A tryptophan sits on a beta strand of the bacterial small ribosomal subunit protein bS6, with acidic residues just before it and basic ones just after. This protein is our target, and the binder is a nanobody.

Target sequence: MQNSSYEVVFIVKPDAAEETLKGILQKVRDTIGGLKGEVAGADEWGKRQFAYLIRNYQDGYYFLVTFSGAPSVPKEVERTLRLNENVLRYQTVRIIREKSAAATRESQEVKSV

Starting nanobody: QVQLQESGGGLVQAGGSLRLSCAASGSDISDYYMGWYRQAPGKEREQVAGINTDGKPYYADSVKGRFTISRDNDTVYLQMNSLKPEDTAVYYCAAKLIDPSRIFVVKRYWGQGTQVTVSS

Every structure and outcome here is computed rather than measured. Numbering runs sequentially along each chain, not by an antibody scheme.

At the start, that tryptophan, target Trp45, touches binder Tyr33 in CDR1, Asn52 in CDR2, and Lys96 and Ile98 in CDR3. CDR3 also reaches target Val9 and Ile11. Each candidate adds substitutions to the best design so far, the template, and is compared with it.

The first candidate is Tyr58Lys + Leu97Tyr. Tyr58 in CDR2 only grazes target Arg29 and Ala42, as Leu97 in CDR3 does Trp45. The pair is predicted to stabilize the complex and becomes the template. Lys58 forms a salt bridge with target Asp43 and a hydrogen bond to the Ala42 backbone, a plausible source of the gain, while Tyr97 stays peripheral. The nanobody also shifts, trading framework contacts at its Gln47 for new ones through CDR2 and CDR3.

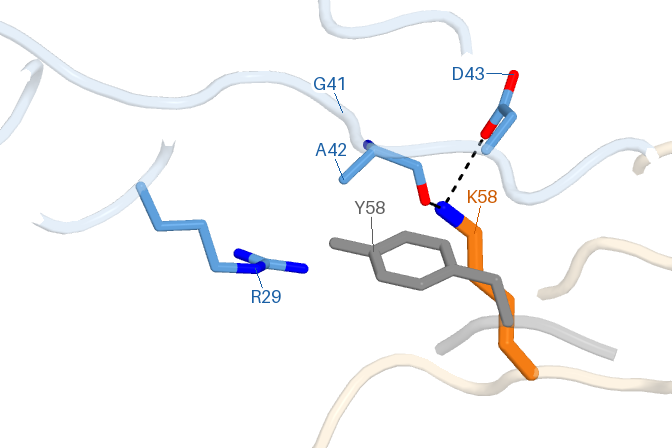
Tyr58Lys beside target Arg29, Ala42 and Asp43, with the old side chain gray, the new one orange and target residues blue. Throughout, dashed lines are the polar contacts of just the one model drawn; the description keeps to bonds found in a majority of the models.

Next comes Lys107Leu + Arg108Tyr in CDR3. Lys107 has no lasting partner, while Arg108 forms a salt bridge with target Glu7 and a hydrogen bond with target Gln108. Predicted binding is essentially unchanged, so the template stays. Leu107 remains unengaged, and Tyr108 lies against Glu7 and hydrogen-bonds to it, perhaps making up for the lost charge pair.

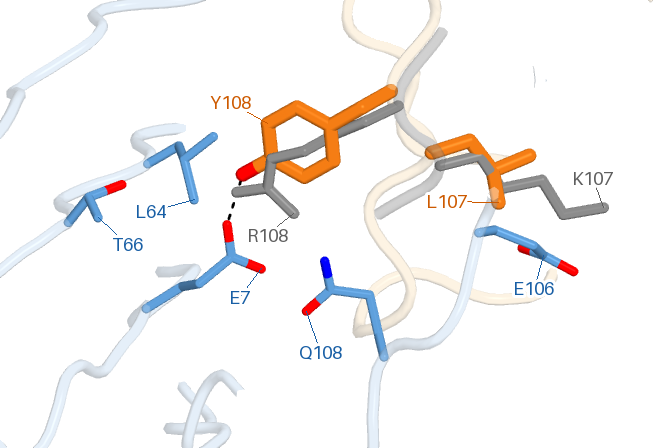
Lys107Leu + Arg108Tyr with target Glu7, Leu64 and Gln108.

Asn52His + Lys96Arg alters two neighbors of target Trp45. Asn52 also hydrogen-bonds to the target's Glu44 backbone, and Lys96 pairs with its Asp43. The modelled interaction gets weaker. Both new residues still touch Trp45, but the pose moves, His52 lacks the hydrogen bond, and Arg96 turns to target Glu7. Keeping the charge may not be enough when its reach changes.

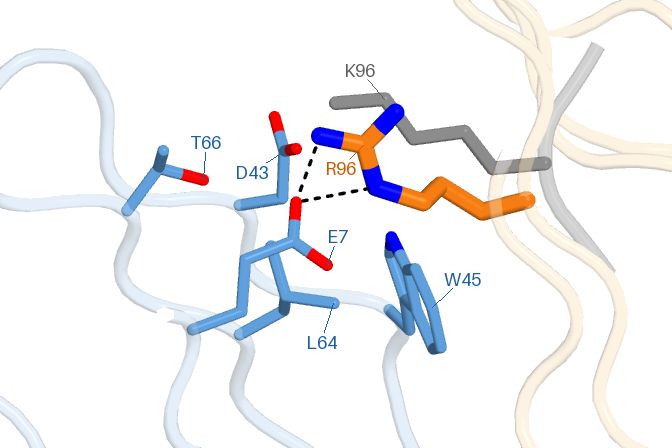
Lys96Arg among target Glu7, Asp43 and Trp45.

Tyr97Glu + Arg108Leu replaces a ring that brushes target Trp45 and Arg48, along with the arginine paired with Glu7. This is expected to reduce affinity sharply, and no reliable binding pose emerges. Leucine cannot hydrogen-bond to Glu7 as arginine and tyrosine do, and a more negative CDR3 may suit the nearby target acids poorly.

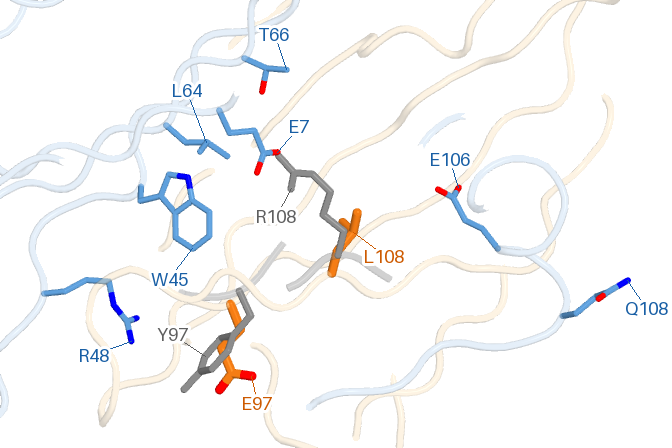
Tyr97Glu + Arg108Leu with target Glu7, Trp45 and Arg48.

In Asn52Leu + Val106Ile, the amide bonded to target Glu44 turns nonpolar, and a CDR3 valine resting on target Glu7 and Leu64 grows by a carbon. The predicted effect is strongly negative, with the nanobody's placement left uncertain. A missing hydrogen bond or crowding at position 106 could be responsible.

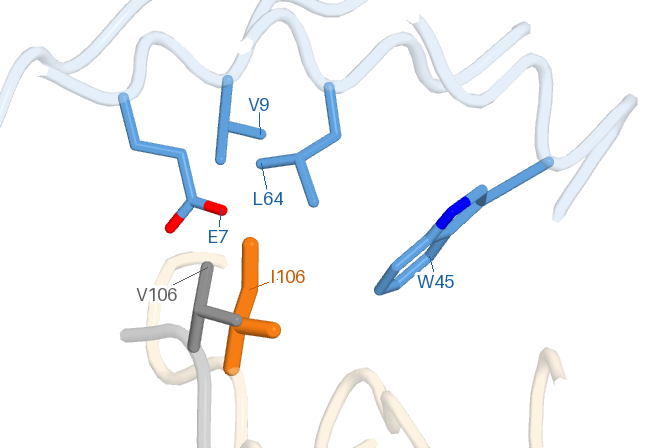
Val106Ile near target Glu7, Val9 and Leu64.

Asn52His + Tyr97Trp again replaces the partner of the target's Glu44 backbone, and enlarges the ring skimming Trp45 and Arg48. The combination is predicted to destabilize the complex severely. There is no dependable pose to inspect, though the recurring losses when Asn52 changes suggest that its small amide matters.

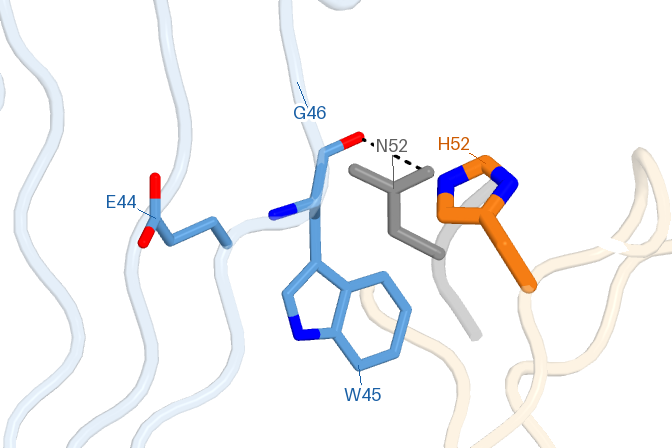
Asn52His beside target Glu44, Trp45 and Gly46.

Tyr33Glu + Asp54Pro changes a ring lying against target Asp43 and Trp45, and a CDR2 residue at the fringe of Gly46 and Lys47. The modelled interaction gets far weaker and has no convincing geometry. Glutamate would plausibly be repelled by Asp43, and proline may distort the loop.

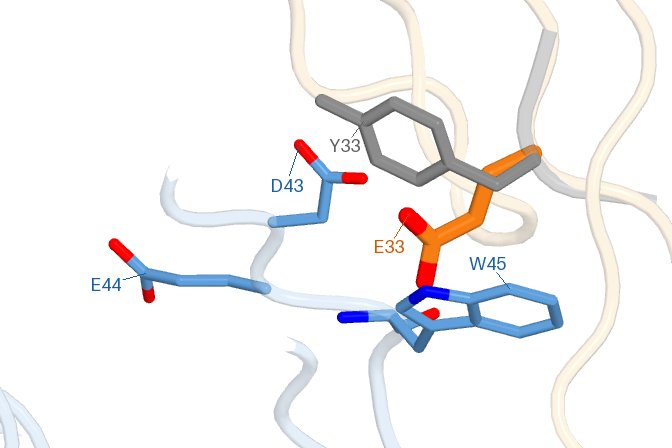
Tyr33Glu laid onto the template's pose, beside target Asp43, Glu44 and Trp45.

Tyr33Ala + Arg108Tyr revisits that ring on target Asp43 and Trp45, together with the salt bridge to Glu7. It is predicted to diminish binding greatly, leaving no trustworthy pose. Since Arg108Tyr was tolerated earlier, suspicion falls on alanine, which offers little of tyrosine's packing surface.

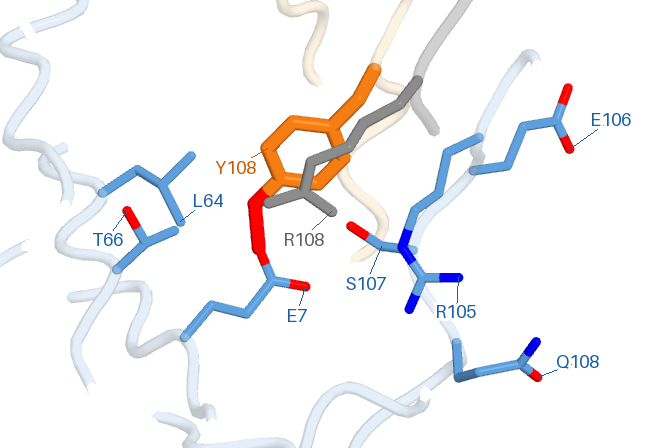
Arg108Tyr with target Glu7, Leu64 and Thr66.

Phe104Leu + Val106His acts within CDR3, where Phe104 covers target Val9, Arg89, Tyr90 and Gln91, and Val106 meets Glu7 and Leu64. Affinity is expected to be much reduced, and the complex cannot be placed with confidence. A polar histidine may fit poorly against Leu64, although this pair alone cannot assign blame.

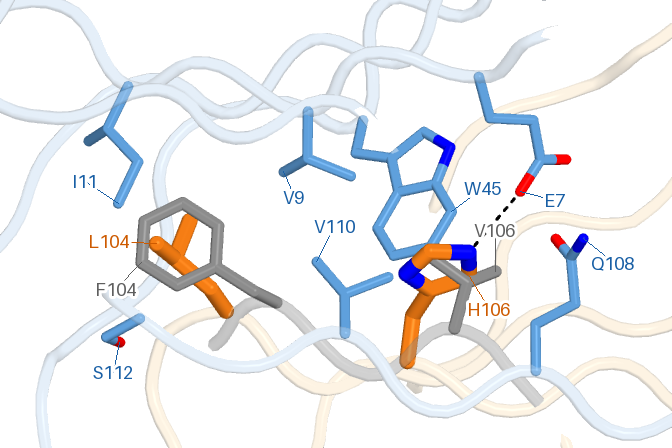
Phe104Leu + Val106His with target Glu7, Val9 and Ile11.

With Tyr33Leu + Lys58Pro, both substitutions involve partners of target Asp43: the ring that also touches Trp45, and the lysine that also bonds to Ala42. The predicted effect is heavily negative, again without a credible pose. Proline cannot supply the salt bridge, and leucine may be a poor stand-in for a flat ring.

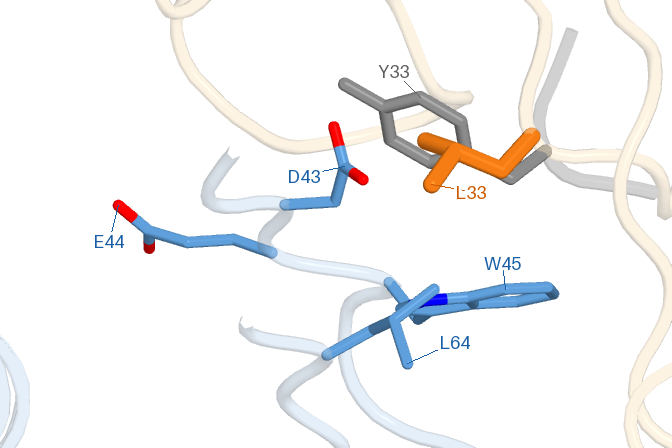
Tyr33Leu near target Asp43, Trp45 and Leu64.

Thr53Ile + Ile103Ser follows. Thr53 in CDR2 hydrogen-bonds to the backbone of target Trp45, while Ile103 in CDR3 leans on target Ile11, Tyr62 and Arg89. The pair is predicted to boost binding and is carried forward. In a shifted pose, Ile53 bonds backbone to backbone with Trp45 and nestles against Trp45, Gly46 and Arg48. Ser103 gives up its packing but bonds through its backbone to target Gln91, and binder Phe104 picks up Ile11. A snugger CDR2 probably helps, though either substitution could contribute.

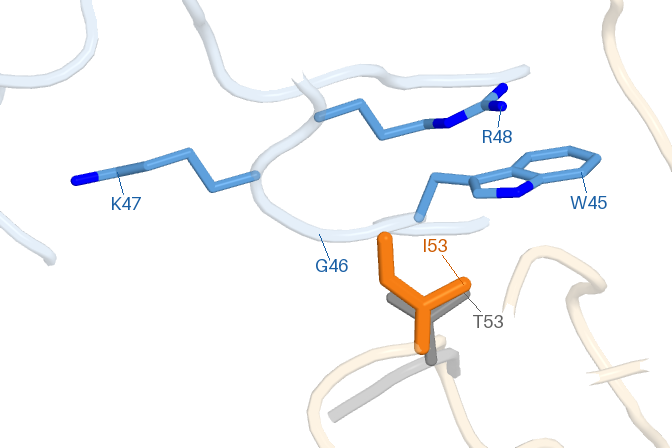
Thr53Ile along target Trp45, Gly46, Lys47 and Arg48.

Tyr32Gln + Lys58Leu replaces a CDR1 residue in faint contact with target Trp45, plus the lysine holding Ala42 and Asp43. The modelled interaction gets much weaker. Gln32 finds no stable partner, Leu58 makes neither of the lysine's polar contacts, and the nanobody moves so that its Ile53 lets go of Trp45. Lys58 may therefore help position all of CDR2.

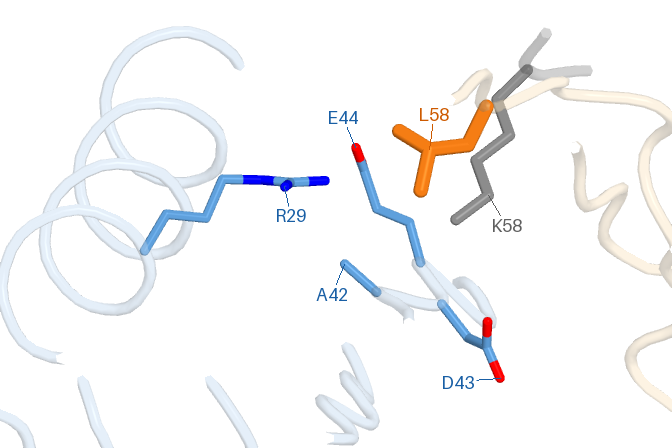
Lys58Leu beside target Ala42, Asp43 and Glu44.

In Lys96Val + Tyr97Trp, the old lysine pairs with target Asp43 and lies along Trp45, while the tyrosine only skirts Trp45 and Arg48. This candidate is predicted to destabilize the complex markedly. Val96 hardly reaches target Trp45 and Leu64, and Trp97 stays marginal despite its size. Losing the lysine's charge and length is the likelier cause.

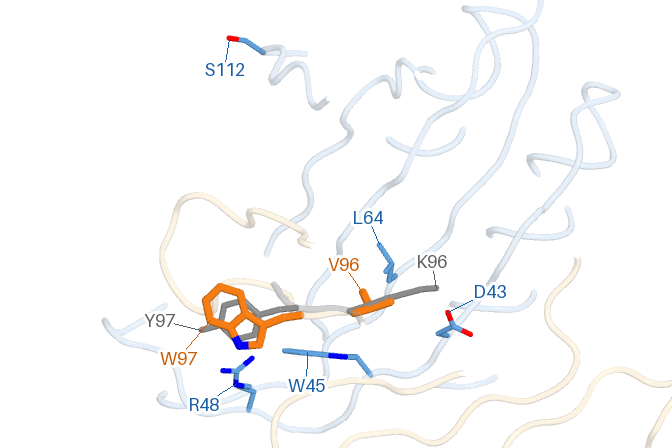
Lys96Val + Tyr97Trp with target Asp43, Trp45 and Arg48.

Asp54Glu + Phe104Leu lengthens an acid just within reach of target Gly46 and Lys47, and replaces the ring over Val9, Ile11, Arg89 and Gln91. It is expected to enhance affinity greatly, and both substitutions join the template. Glu54 settles against Gly46 and hydrogen-bonds to the Lys47 backbone. Leu104 keeps the ring's partners, adds target Tyr90, and bonds through its backbone to Gln91. Both loops seem to seat better in the adjusted pose, even as binder Lys56 loses a salt bridge to target Glu18. In hindsight, histidine looks the likelier problem in Phe104Leu + Val106His, though that template differed.

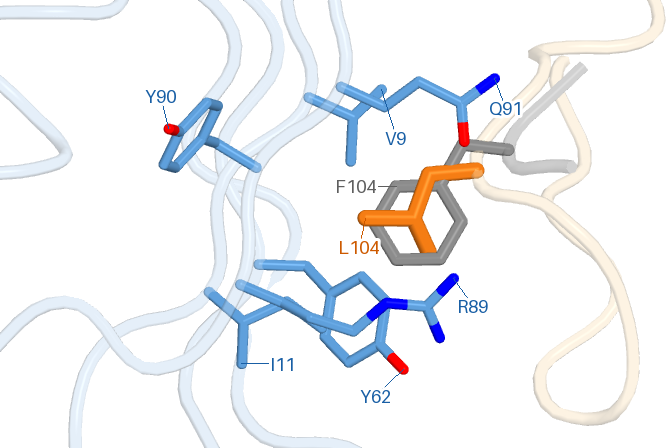
Phe104Leu among target Val9, Ile11, Tyr90 and Gln91.

Glu54Asp + Ile98Thr shortens the acid on target Gly46 and Lys47 again, and changes an isoleucine tucked against Val9, Trp45 and Tyr62. The predicted effect is negative. Asp54 loses the Lys47 hydrogen bond, while Thr98 keeps Tyr62 and a backbone bond to target Arg48 but leaves Val9 and Trp45. Shorter reach and a smaller nonpolar surface could each play a part.

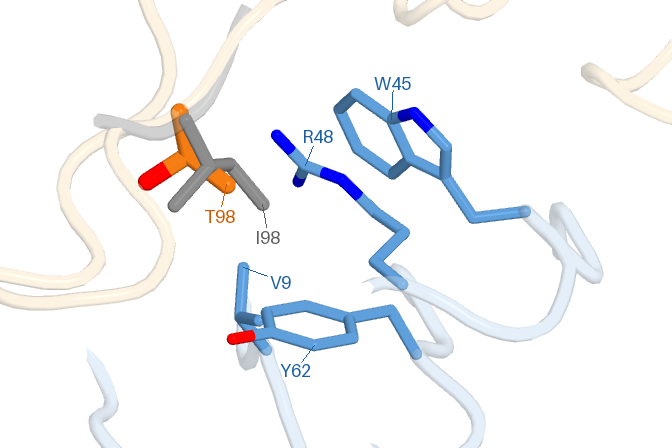
Ile98Thr amid target Val9, Trp45, Arg48 and Tyr62.

Lys96Glu + Tyr97Arg reverses the charge facing target Asp43 and puts a base where tyrosine lightly meets Trp45 and Arg48. Together they are predicted to diminish binding steeply. Glu96 still touches Trp45 but sits close to the like-charged Asp43, and the pose shifts, costing binder Asp31 its backbone hydrogen bond to Trp45. Repulsion is the natural explanation, and the neighboring arginine does not take over the salt bridge.

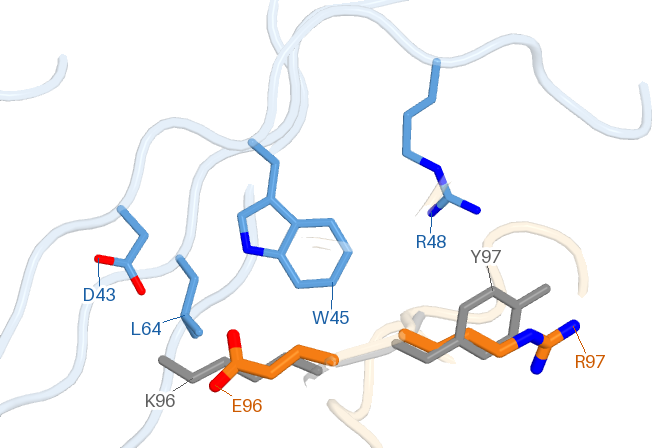
Lys96Glu + Tyr97Arg near target Asp43, Trp45 and Arg48.

Tyr33Trp + Leu104Tyr enlarges both the ring on target Asp43 and Trp45 and the leucine in the patch around Val9 and Ile11. This is expected to reduce affinity. Trp33 retains its partners, whereas Tyr104 gains target Tyr62 and a hydrogen bond to Arg89 but loses Tyr90 and the backbone bond to Gln91. Extra bulk at either position may be what nudges the nanobody out of place.

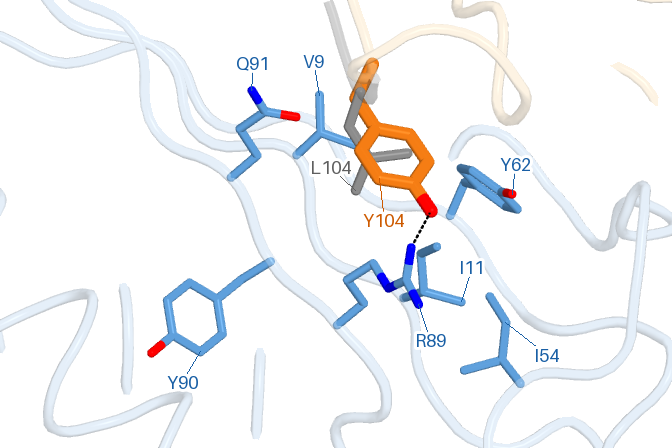
Leu104Tyr with target Val9, Tyr62, Arg89 and Gln91.

Leu104Phe + Arg108Gln restores phenylalanine where leucine touches the Val9 patch and bonds to target Gln91, and neutralizes the partner of Glu7. The modelled interaction becomes far weaker. Phe104 has the same packing partners but no backbone bond, and binder Gln108 holds Glu7 by a hydrogen bond alone. Because Tyr108 managed without the salt bridge, position 104 may matter more, though glutamine also lacks tyrosine's packing.

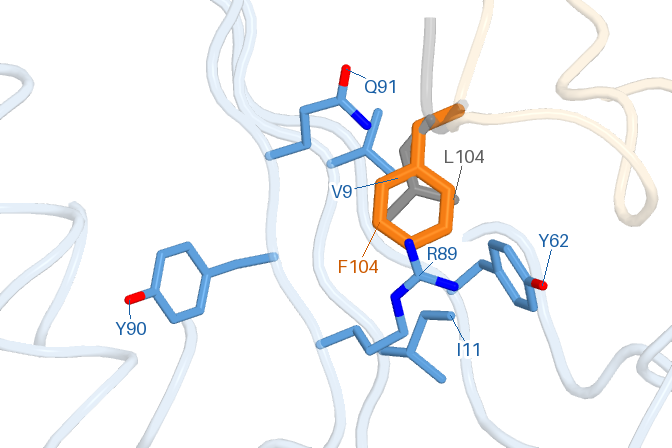
Leu104Phe against target Val9, Ile11, Tyr90 and Gln91.

Asp31Gln + Ile53Phe changes two residues whose backbones bond to target Trp45, with Ile53 also resting on Gly46 and Arg48. The pair is predicted to destabilize the complex. In CDR1, Gln31 moves its backbone bond to Arg48, while Phe53 keeps isoleucine's contacts and adds target Tyr62. These contacts do not clearly explain the loss.

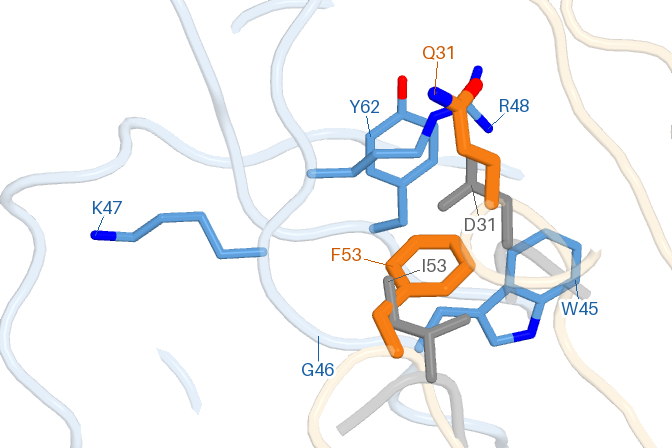
Asp31Gln + Ile53Phe beside target Trp45, Arg48 and Tyr62.

The best design overall carries Thr53Ile + Asp54Glu + Tyr58Lys + Leu97Tyr + Ile103Ser + Phe104Leu. Its interface is confidently modelled, and its predicted binding is far stronger than that of the starting nanobody.

Final sequence: QVQLQESGGGLVQAGGSLRLSCAASGSDISDYYMGWYRQAPGKEREQVAGINIEGKPKYADSVKGRFTISRDNDTVYLQMNSLKPEDTAVYYCAAKYIDPSRSLVVKRYWGQGTQVTVSS

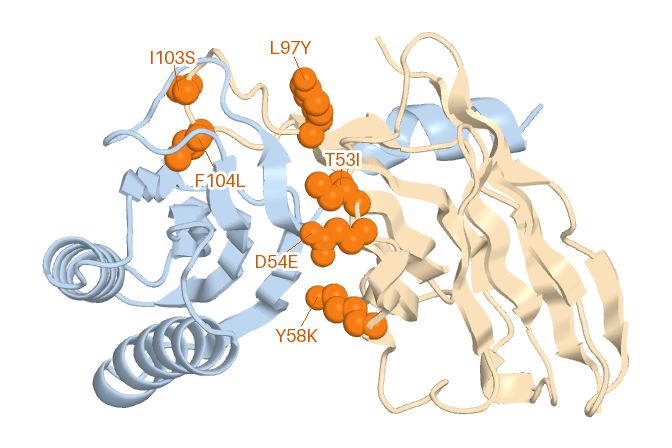
The final complex, with the target pale blue, the binder pale orange and side chains that differ from the start as orange spheres.

The predictions favor a binder that surrounds target Trp45 and hydrogen-bonds along the backbone of its strand. On the binder, that means tyrosine at 33, a small amide at 52, a branched nonpolar isoleucine at 53 and glutamate's reach at 54, with lysines at 58 and 96 to pair with target Asp43. Across the sheet, they favor aliphatic side chains: binder Ile98 and Leu104 around target Val9, and binder Val106 against target Leu64. Binder position 108 does best with arginine, or possibly tyrosine, facing target Glu7.

Because the substitutions come in pairs, these preferences are inferences. The predictions argue against removing either lysine, placing an acid beside target Asp43, replacing binder Asn52 or stripping the ring from position 33. They also give no support to adding aromatic bulk at 53 or 104, where isoleucine and leucine appear to fit well already.